# Reading mutations in a minibinder for a STAS/SEC14 protein

The target is a STAS/SEC14 domain-containing protein from Mesoflavibacter, with this sequence: MKVENTNLANQIKDVYVSDSGIFYFLDGIIISEINEGVTYTWDEAQEIIHEALKHYPSGKQICYISNRVNKYSVKPQDWLKFQKGNLKLNGYAIVTEFESSWQSALMEKFFFRFKMERFNDLYEAINWCRLRNQSKYRQFNVG

The starting design is an 81-residue minibinder: ESEEGREYRNRLRDALEEGMSDHELEFMRNTAKSIYEEEPQAKDASAEFLVRLDNYINGGKTKEDAEKLIDAFVDVFEALQ

The site is mostly helical. The target's L106, M107, F110 and F111 form a hydrophobic patch, bordered by K109 and R113. A neighboring stretch presents P76, Q77 and L80 between K75 and K81. The binder lays helix 1 along the target's F110 and R113, runs helix 2 from L106 toward Q77, and brings helix 4 against F110 and L80.

All structures and binding effects described here are computed, and none has been checked by experiment. Each mutant is compared with the template, the best design up to that point, and replaces it only if it is predicted to be an improvement.

## The hydrophobic patch and its basic border

R11D, in binder helix 1, leaves predicted affinity about the same. The arginine hydrogen-bonds to the backbone of target K109 and F112. Aspartate gives up those bonds, stays against F110 and forms a salt bridge with target R113, which loses its pairing with binder E4. The new interaction may offset the lost ones, and the template keeps R11.

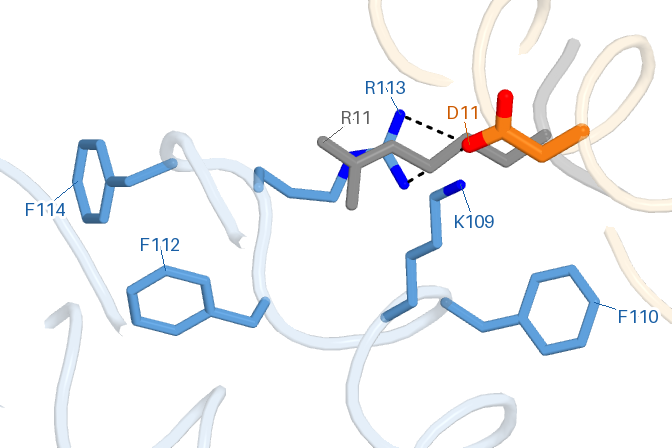
R11D beside target K109, F110, F112 and R113, with the old side chain in gray, the new one in orange and target residues in blue. In every panel, a dashed line is a polar contact in that particular model; only those that persist from model to model count as bonds in the text.

With R11D+M20Y, predicted affinity decreases sharply. Binder M20 lies in a loop and only grazes target M107. The mutant cannot be placed reliably on the target, so there are no new contacts to interpret. Since R11D alone is tolerated, suspicion falls on the bulky tyrosine or on the combination.

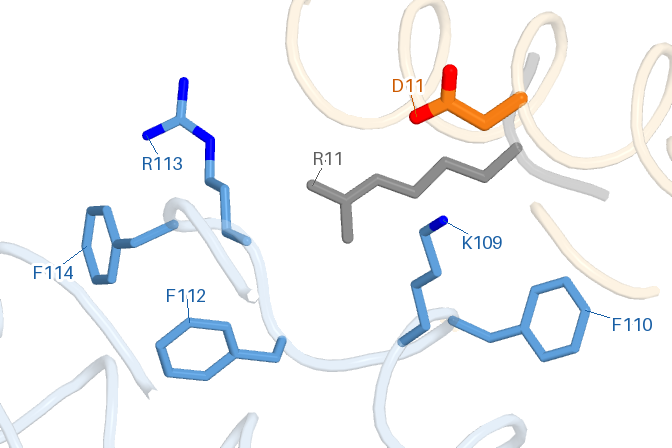
R11D from the double mutant, laid onto the template's pose near target K109, F110, F112 and R113.

E24F, in helix 2, is predicted to be helpful. Glutamate reaches only target L106, whereas phenylalanine spreads across Q103, L106, M107 and F110. Burying a carboxylate without a partner is costly, and an aromatic ring probably suits this largely nonpolar surface better. The mutant becomes the template.

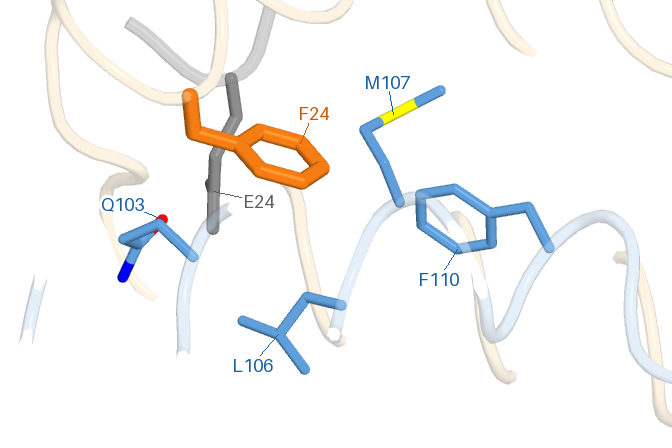
E24F among target Q103, L106, M107 and F110.

Predicted affinity decreases with R11Q+I35T. Glutamine loses the arginine's hydrogen bond to the backbone of target K109, while threonine in helix 2 exchanges packing against target Q77 for a hydrogen bond to it. Binder F24 also loses contact with target F110. Either mutation could be responsible, and a new hydrogen bond evidently does not guarantee a net gain.

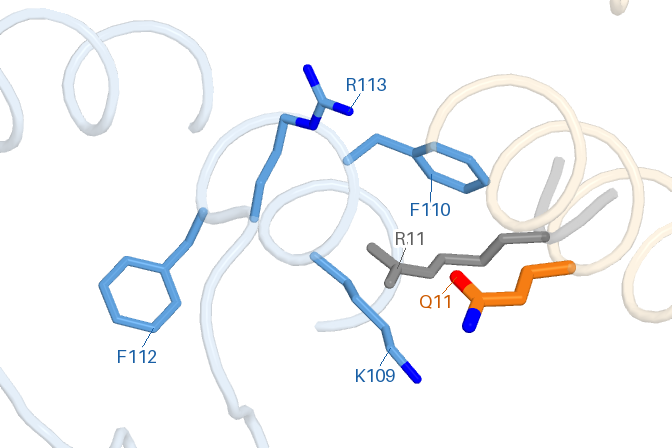
R11Q near target K109, F110, F112 and R113.

## Helix 2 and the adjoining loop

F27L brings a large increase in predicted affinity. The phenylalanine touches target P76, S104 and M107, while the smaller leucine rests against Q103. These contacts do not explain so large a gain, although one possibility is that the rigid ring crowds the interface and leucine lets helix 2 sit more comfortably. The template now carries E24F+F27L.

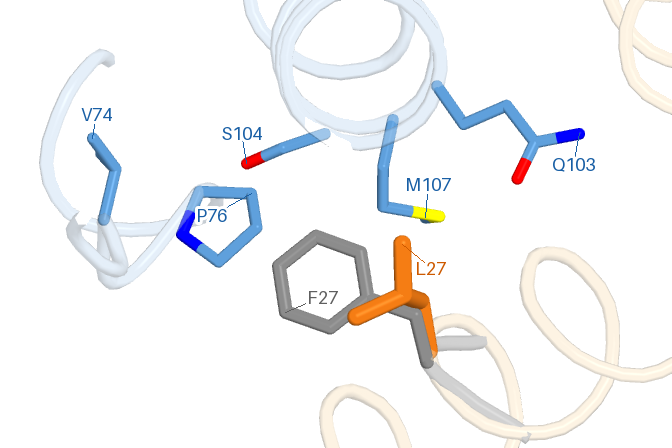
F27L with target P76, Q103, S104 and M107.

The reversion F24E is predicted to be harmful. Glutamate keeps the contact with target L106 but gives up Q103, M107 and F110. Binder M20 and L27 pick up contacts with the patch, apparently too little to compensate. The preference for phenylalanine at position 24 therefore holds with either residue at position 27.

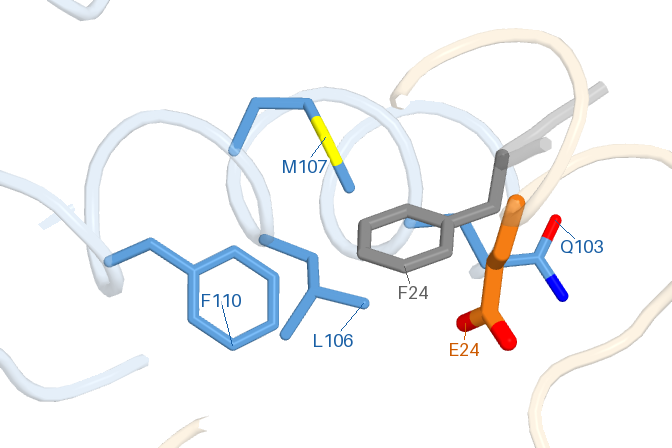
F24E facing target Q103, L106, M107 and F110.

H23E+F24E also decreases predicted affinity. Position 24 again retains only target L106, and at position 23 a histidine lying against target S100 and Q103 gives way to a glutamate that just brushes Q103. Because F24E is unfavorable by itself, this pair says little about H23E.

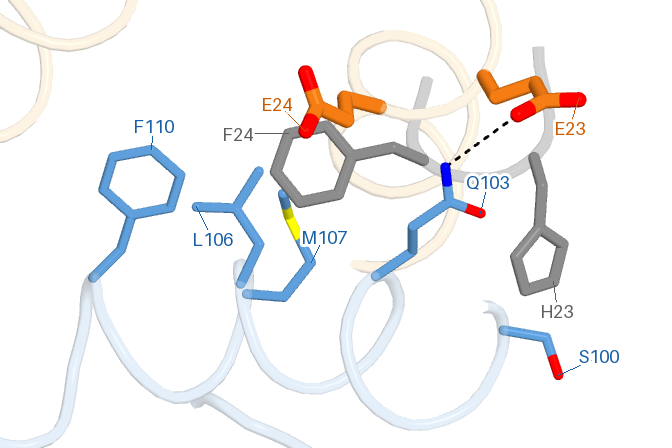
H23E+F24E with target S100, Q103, L106, M107 and F110.

For T31Q, midway along helix 2, predicted affinity decreases. Both side chains contact target P76, M107 and F111, and glutamine adds a hydrogen bond to Q77. Meanwhile, binder E18 loses its contacts with target W102 and L106. A longer, more polar side chain may fit this hydrophobic setting less well than compact threonine does.

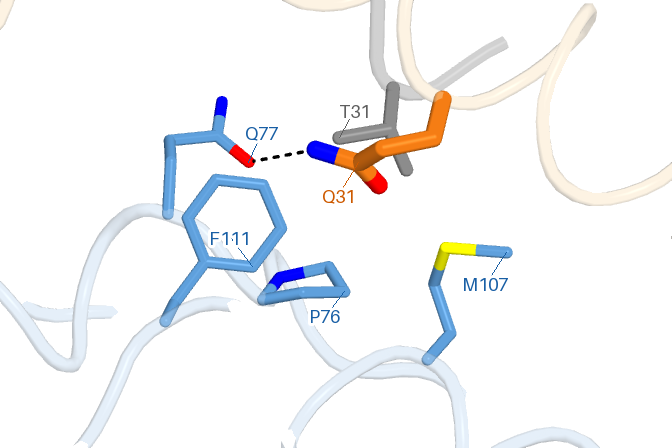
T31Q amid target P76, Q77, M107 and F111.

E39Q, in the loop after helix 2, is predicted to be harmless. In this template the glutamate makes only a glancing contact with target K81, and glutamine has no consistent partner. There seems to be little to lose by removing this peripheral charge. Nothing is gained either, so E39 stays.

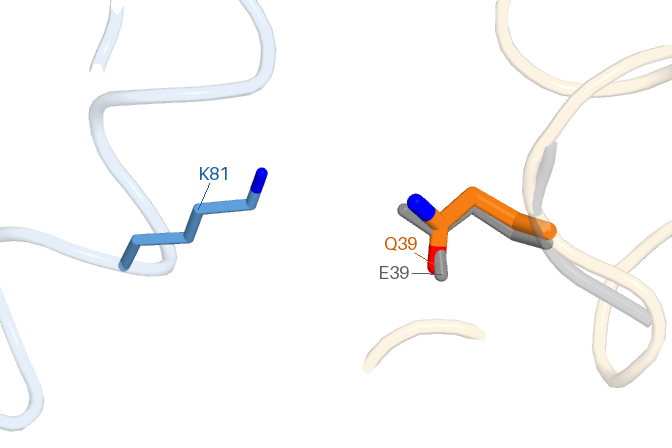
E39Q and target K81.

M28N+E38Y is predicted to be very harmful. Binder M28 lies against target M107 and F110, but the shorter, polar asparagine reaches only M107. Tyrosine at position 38 abolishes the salt bridge with target K75 and makes scant contact in return. Hydrophobic coverage and a charge pair disappear together, so their costs cannot be separated.

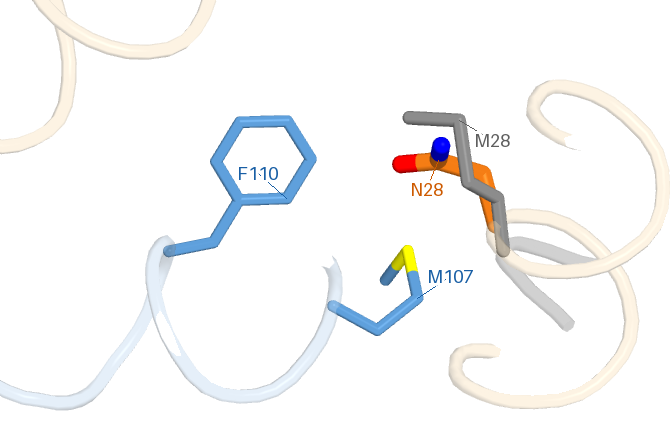
M28N next to target M107 and F110.

Predicted affinity decreases with H23K. The histidine ring sits against target S100 and Q103, which the flexible lysine hardly reaches. Binder S21 also loses its hydrogen bond to target Q103, and binder E18 parts from target W102 and L106. Histidine may help to seat this end of helix 2 against the polar edge of the site.

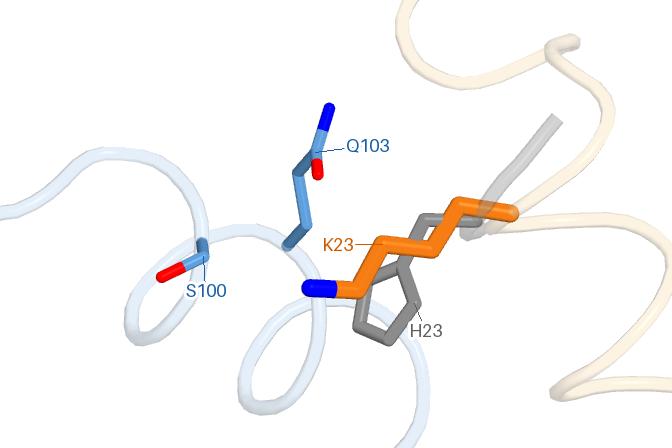
H23K beside target S100 and Q103.

## Around target F110 and F111

L16D, in helix 1, causes a steep decrease in predicted affinity. The leucine only skims target F110, so the loss of direct contact is small, though binder A15 also separates from F110. Leucine may mainly support the binder's own helical packing, which a charged aspartate would disturb. The interface contacts alone cannot establish this.

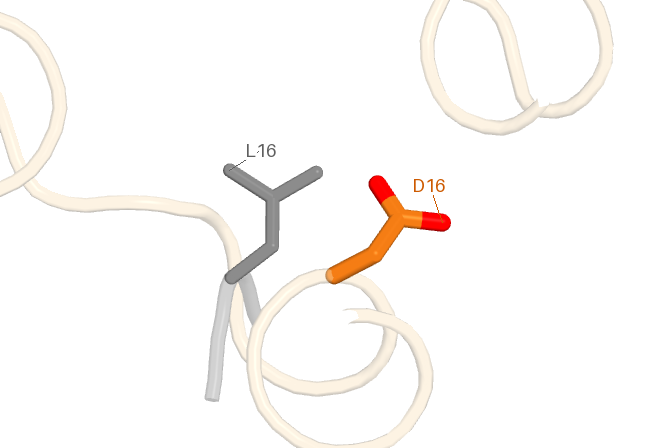
L16D with the old binder laid onto the new pose and no target residue close enough to be drawn.

R11L is predicted to be strongly harmful. Leucine gains contact with target F110 but cannot replace the arginine's hydrogen bond to the F112 backbone, and binder A15 and E18 lose contacts farther along helix 1. Aspartate was tolerated in the starting design without that bond, so its loss is unlikely to be the whole explanation. A nonpolar side chain may simply be ill suited to this charged border.

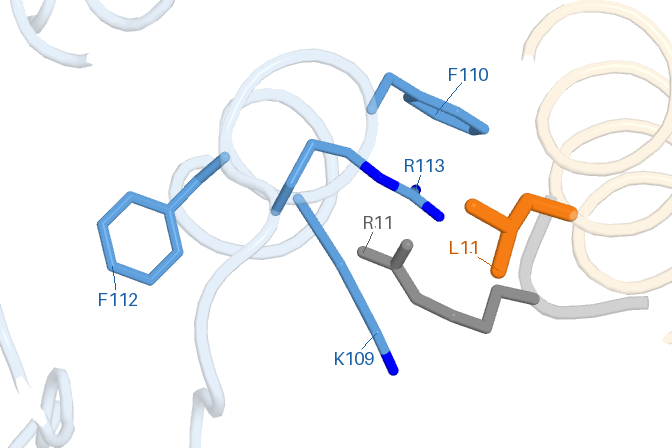
R11L with target K109, F110, F112 and R113.

With Y8M+F77D, predicted affinity decreases greatly. Methionine in helix 1 loses the tyrosine's hydrogen bond to the backbone of target F110. In helix 4, aspartate gives up the phenylalanine's packing against target L80 and F111 and pairs with R113 instead. The salt bridge does not rescue the mutant. Placing a charge beside a hydrophobic surface is a plausible cost, but neither mutation is tested alone.

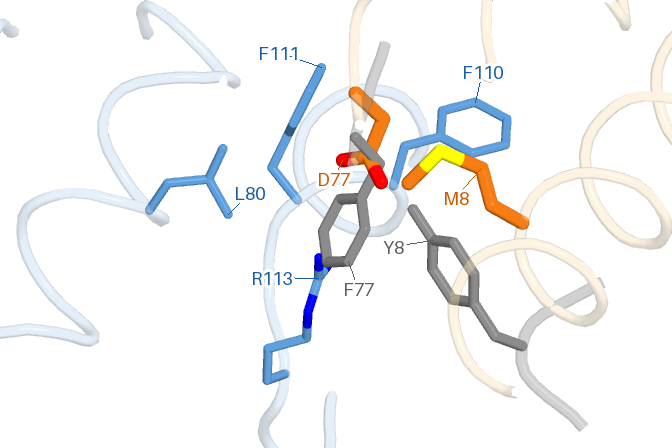
Y8M+F77D near target L80, F110, F111 and R113.

## The polar rim

S34A makes no appreciable difference to predicted affinity. The serine in helix 2 hydrogen-bonds to target Q77, and alanine retains only a faint contact. A bond at the rim may be worth little because water can satisfy the same groups, and alanine is also a good helix former. The template retains S34.

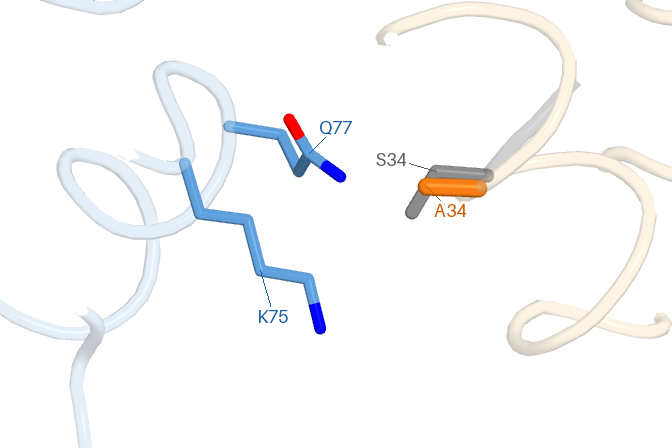
S34A near target K75 and Q77.

R11D, now made in the E24F+F27L template, is predicted to be harmless. Aspartate loses the hydrogen bond to the backbone of target F112 and settles against K109, this time without a salt bridge to R113. The basic surroundings may be what makes a small acidic residue acceptable where leucine is not. With no gain from the change, R11 remains.

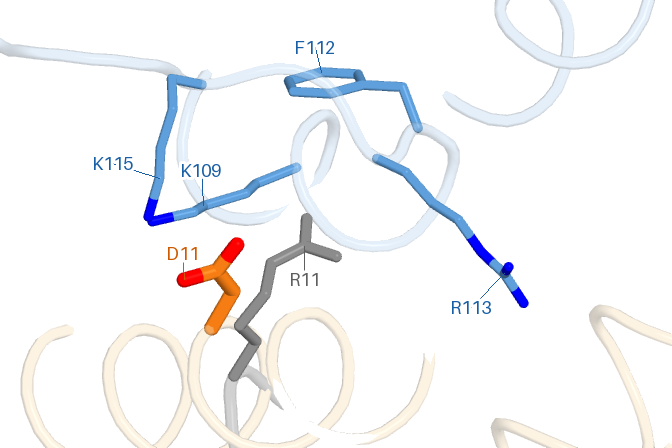
R11D among target K109, F112, R113 and K115.

## Where helices 1 and 4 meet the target

L12V+L16S decreases predicted affinity. Valine keeps the contact that L12 makes with target F110, while serine loses the marginal one made by L16. Over in helix 2, binder M28 separates from target F110 and binder T31 from target M107. These indirect losses suggest that one or both leucines help position the binder's helices over the patch.

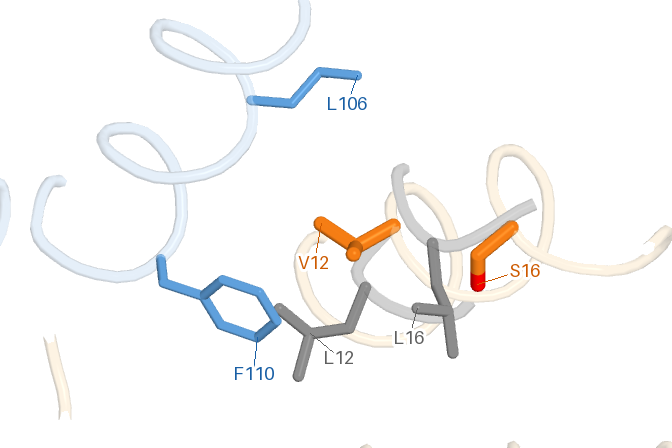
L12V+L16S near target L106 and F110, with the old binder laid onto the new pose.

Predicted affinity increases with F73Y+F77I, both in helix 4. Tyrosine loses contact with target F111 but stays against F110 and adds a hydrogen bond to its backbone. Isoleucine keeps target F111 while letting go of target L80. Nearby, binder Y8 switches its hydrogen bond from the F110 backbone to target Q83, and binder E7 gains a salt bridge with target R113.

The benefit may come from this rearranged polar network, from the fit of isoleucine, or from both. Binder E18 loses its contacts with target W102 and L106 here too, so that loss is a weak explanation for the earlier decreases. Both mutations enter the template.

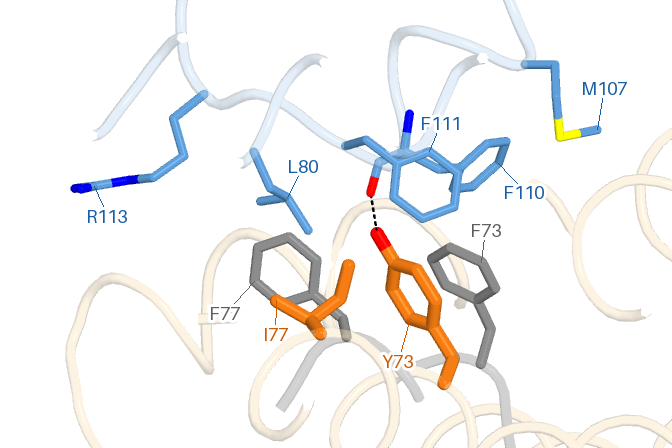
F73Y+F77I with target L80, M107, F110, F111 and R113.

R11E+Y73F is predicted to be very harmful. Glutamate still touches target K109 but loses the arginine's hydrogen bonds to the K109 and F112 backbone. Phenylalanine contacts target M107, F110 and F111, yet lacks the hydroxyl that bonds to F110. The links from binder E7 to target R113 and from binder Y8 to target Q83 also vanish. This fits a role for Y73 in the polar network, but R11E may contribute, since tolerance of aspartate need not extend to the longer glutamate.

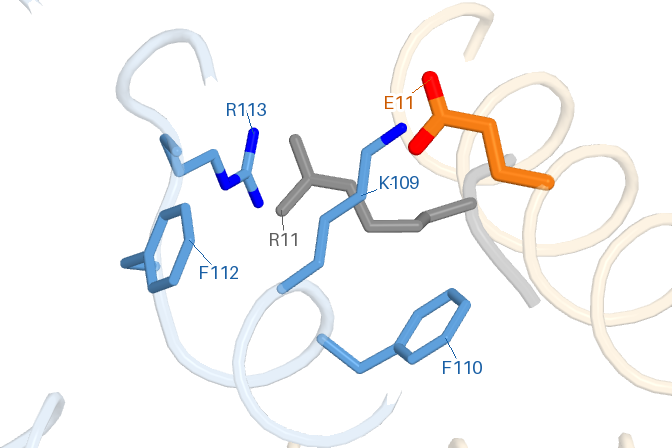
R11E beside target K109, F110, F112 and R113.

## The interface as a whole

The best design carries E24F+F27L+F73Y+F77I, and its predicted affinity is far higher than that of the starting design. Its interface is modeled with confidence, and its sequence is: ESEEGREYRNRLRDALEEGMSDHFLELMRNTAKSIYEEEPQAKDASAEFLVRLDNYINGGKTKEDAEKLIDAYVDVIEALQ

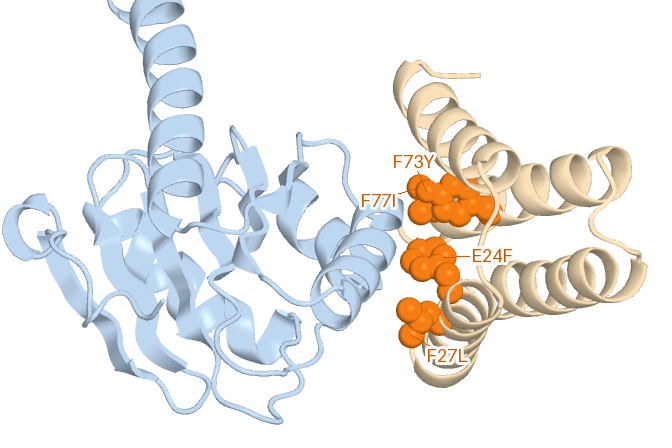
The whole final complex, with the target in pale blue, the binder in pale orange and the side chains that differ from the start as orange spheres.

The predictions favor a binder that covers the target's L106, M107, F110 and F111 with well-fitted nonpolar side chains. The clearest evidence lies in binder helix 2, where position 24 prefers phenylalanine to glutamate, 27 prefers leucine to the larger phenylalanine, and 31 prefers threonine to glutamine. At position 23, histidine fares better than lysine. Binder L12, A15 and M28 add to the hydrophobic face, probably supported by L16. In helix 4, tyrosine at 73 and isoleucine at 77 are favored as a pair, with Y73 and helix 1's Y8 each combining ring packing with a hydrogen bond.

Around this center, binder E4 and E7 pair with target R113, and binder E38 and E39 with the target's lysines, K75 and K81. Parts of this rim are forgiving: position 34 accepts alanine, 39 accepts glutamine, and 11 accepts arginine or aspartate. The predictions argue against leucine at 11, against acidic residues at 16 or 24, and against giving up hydrophobic packing merely to add a hydrogen bond or salt bridge.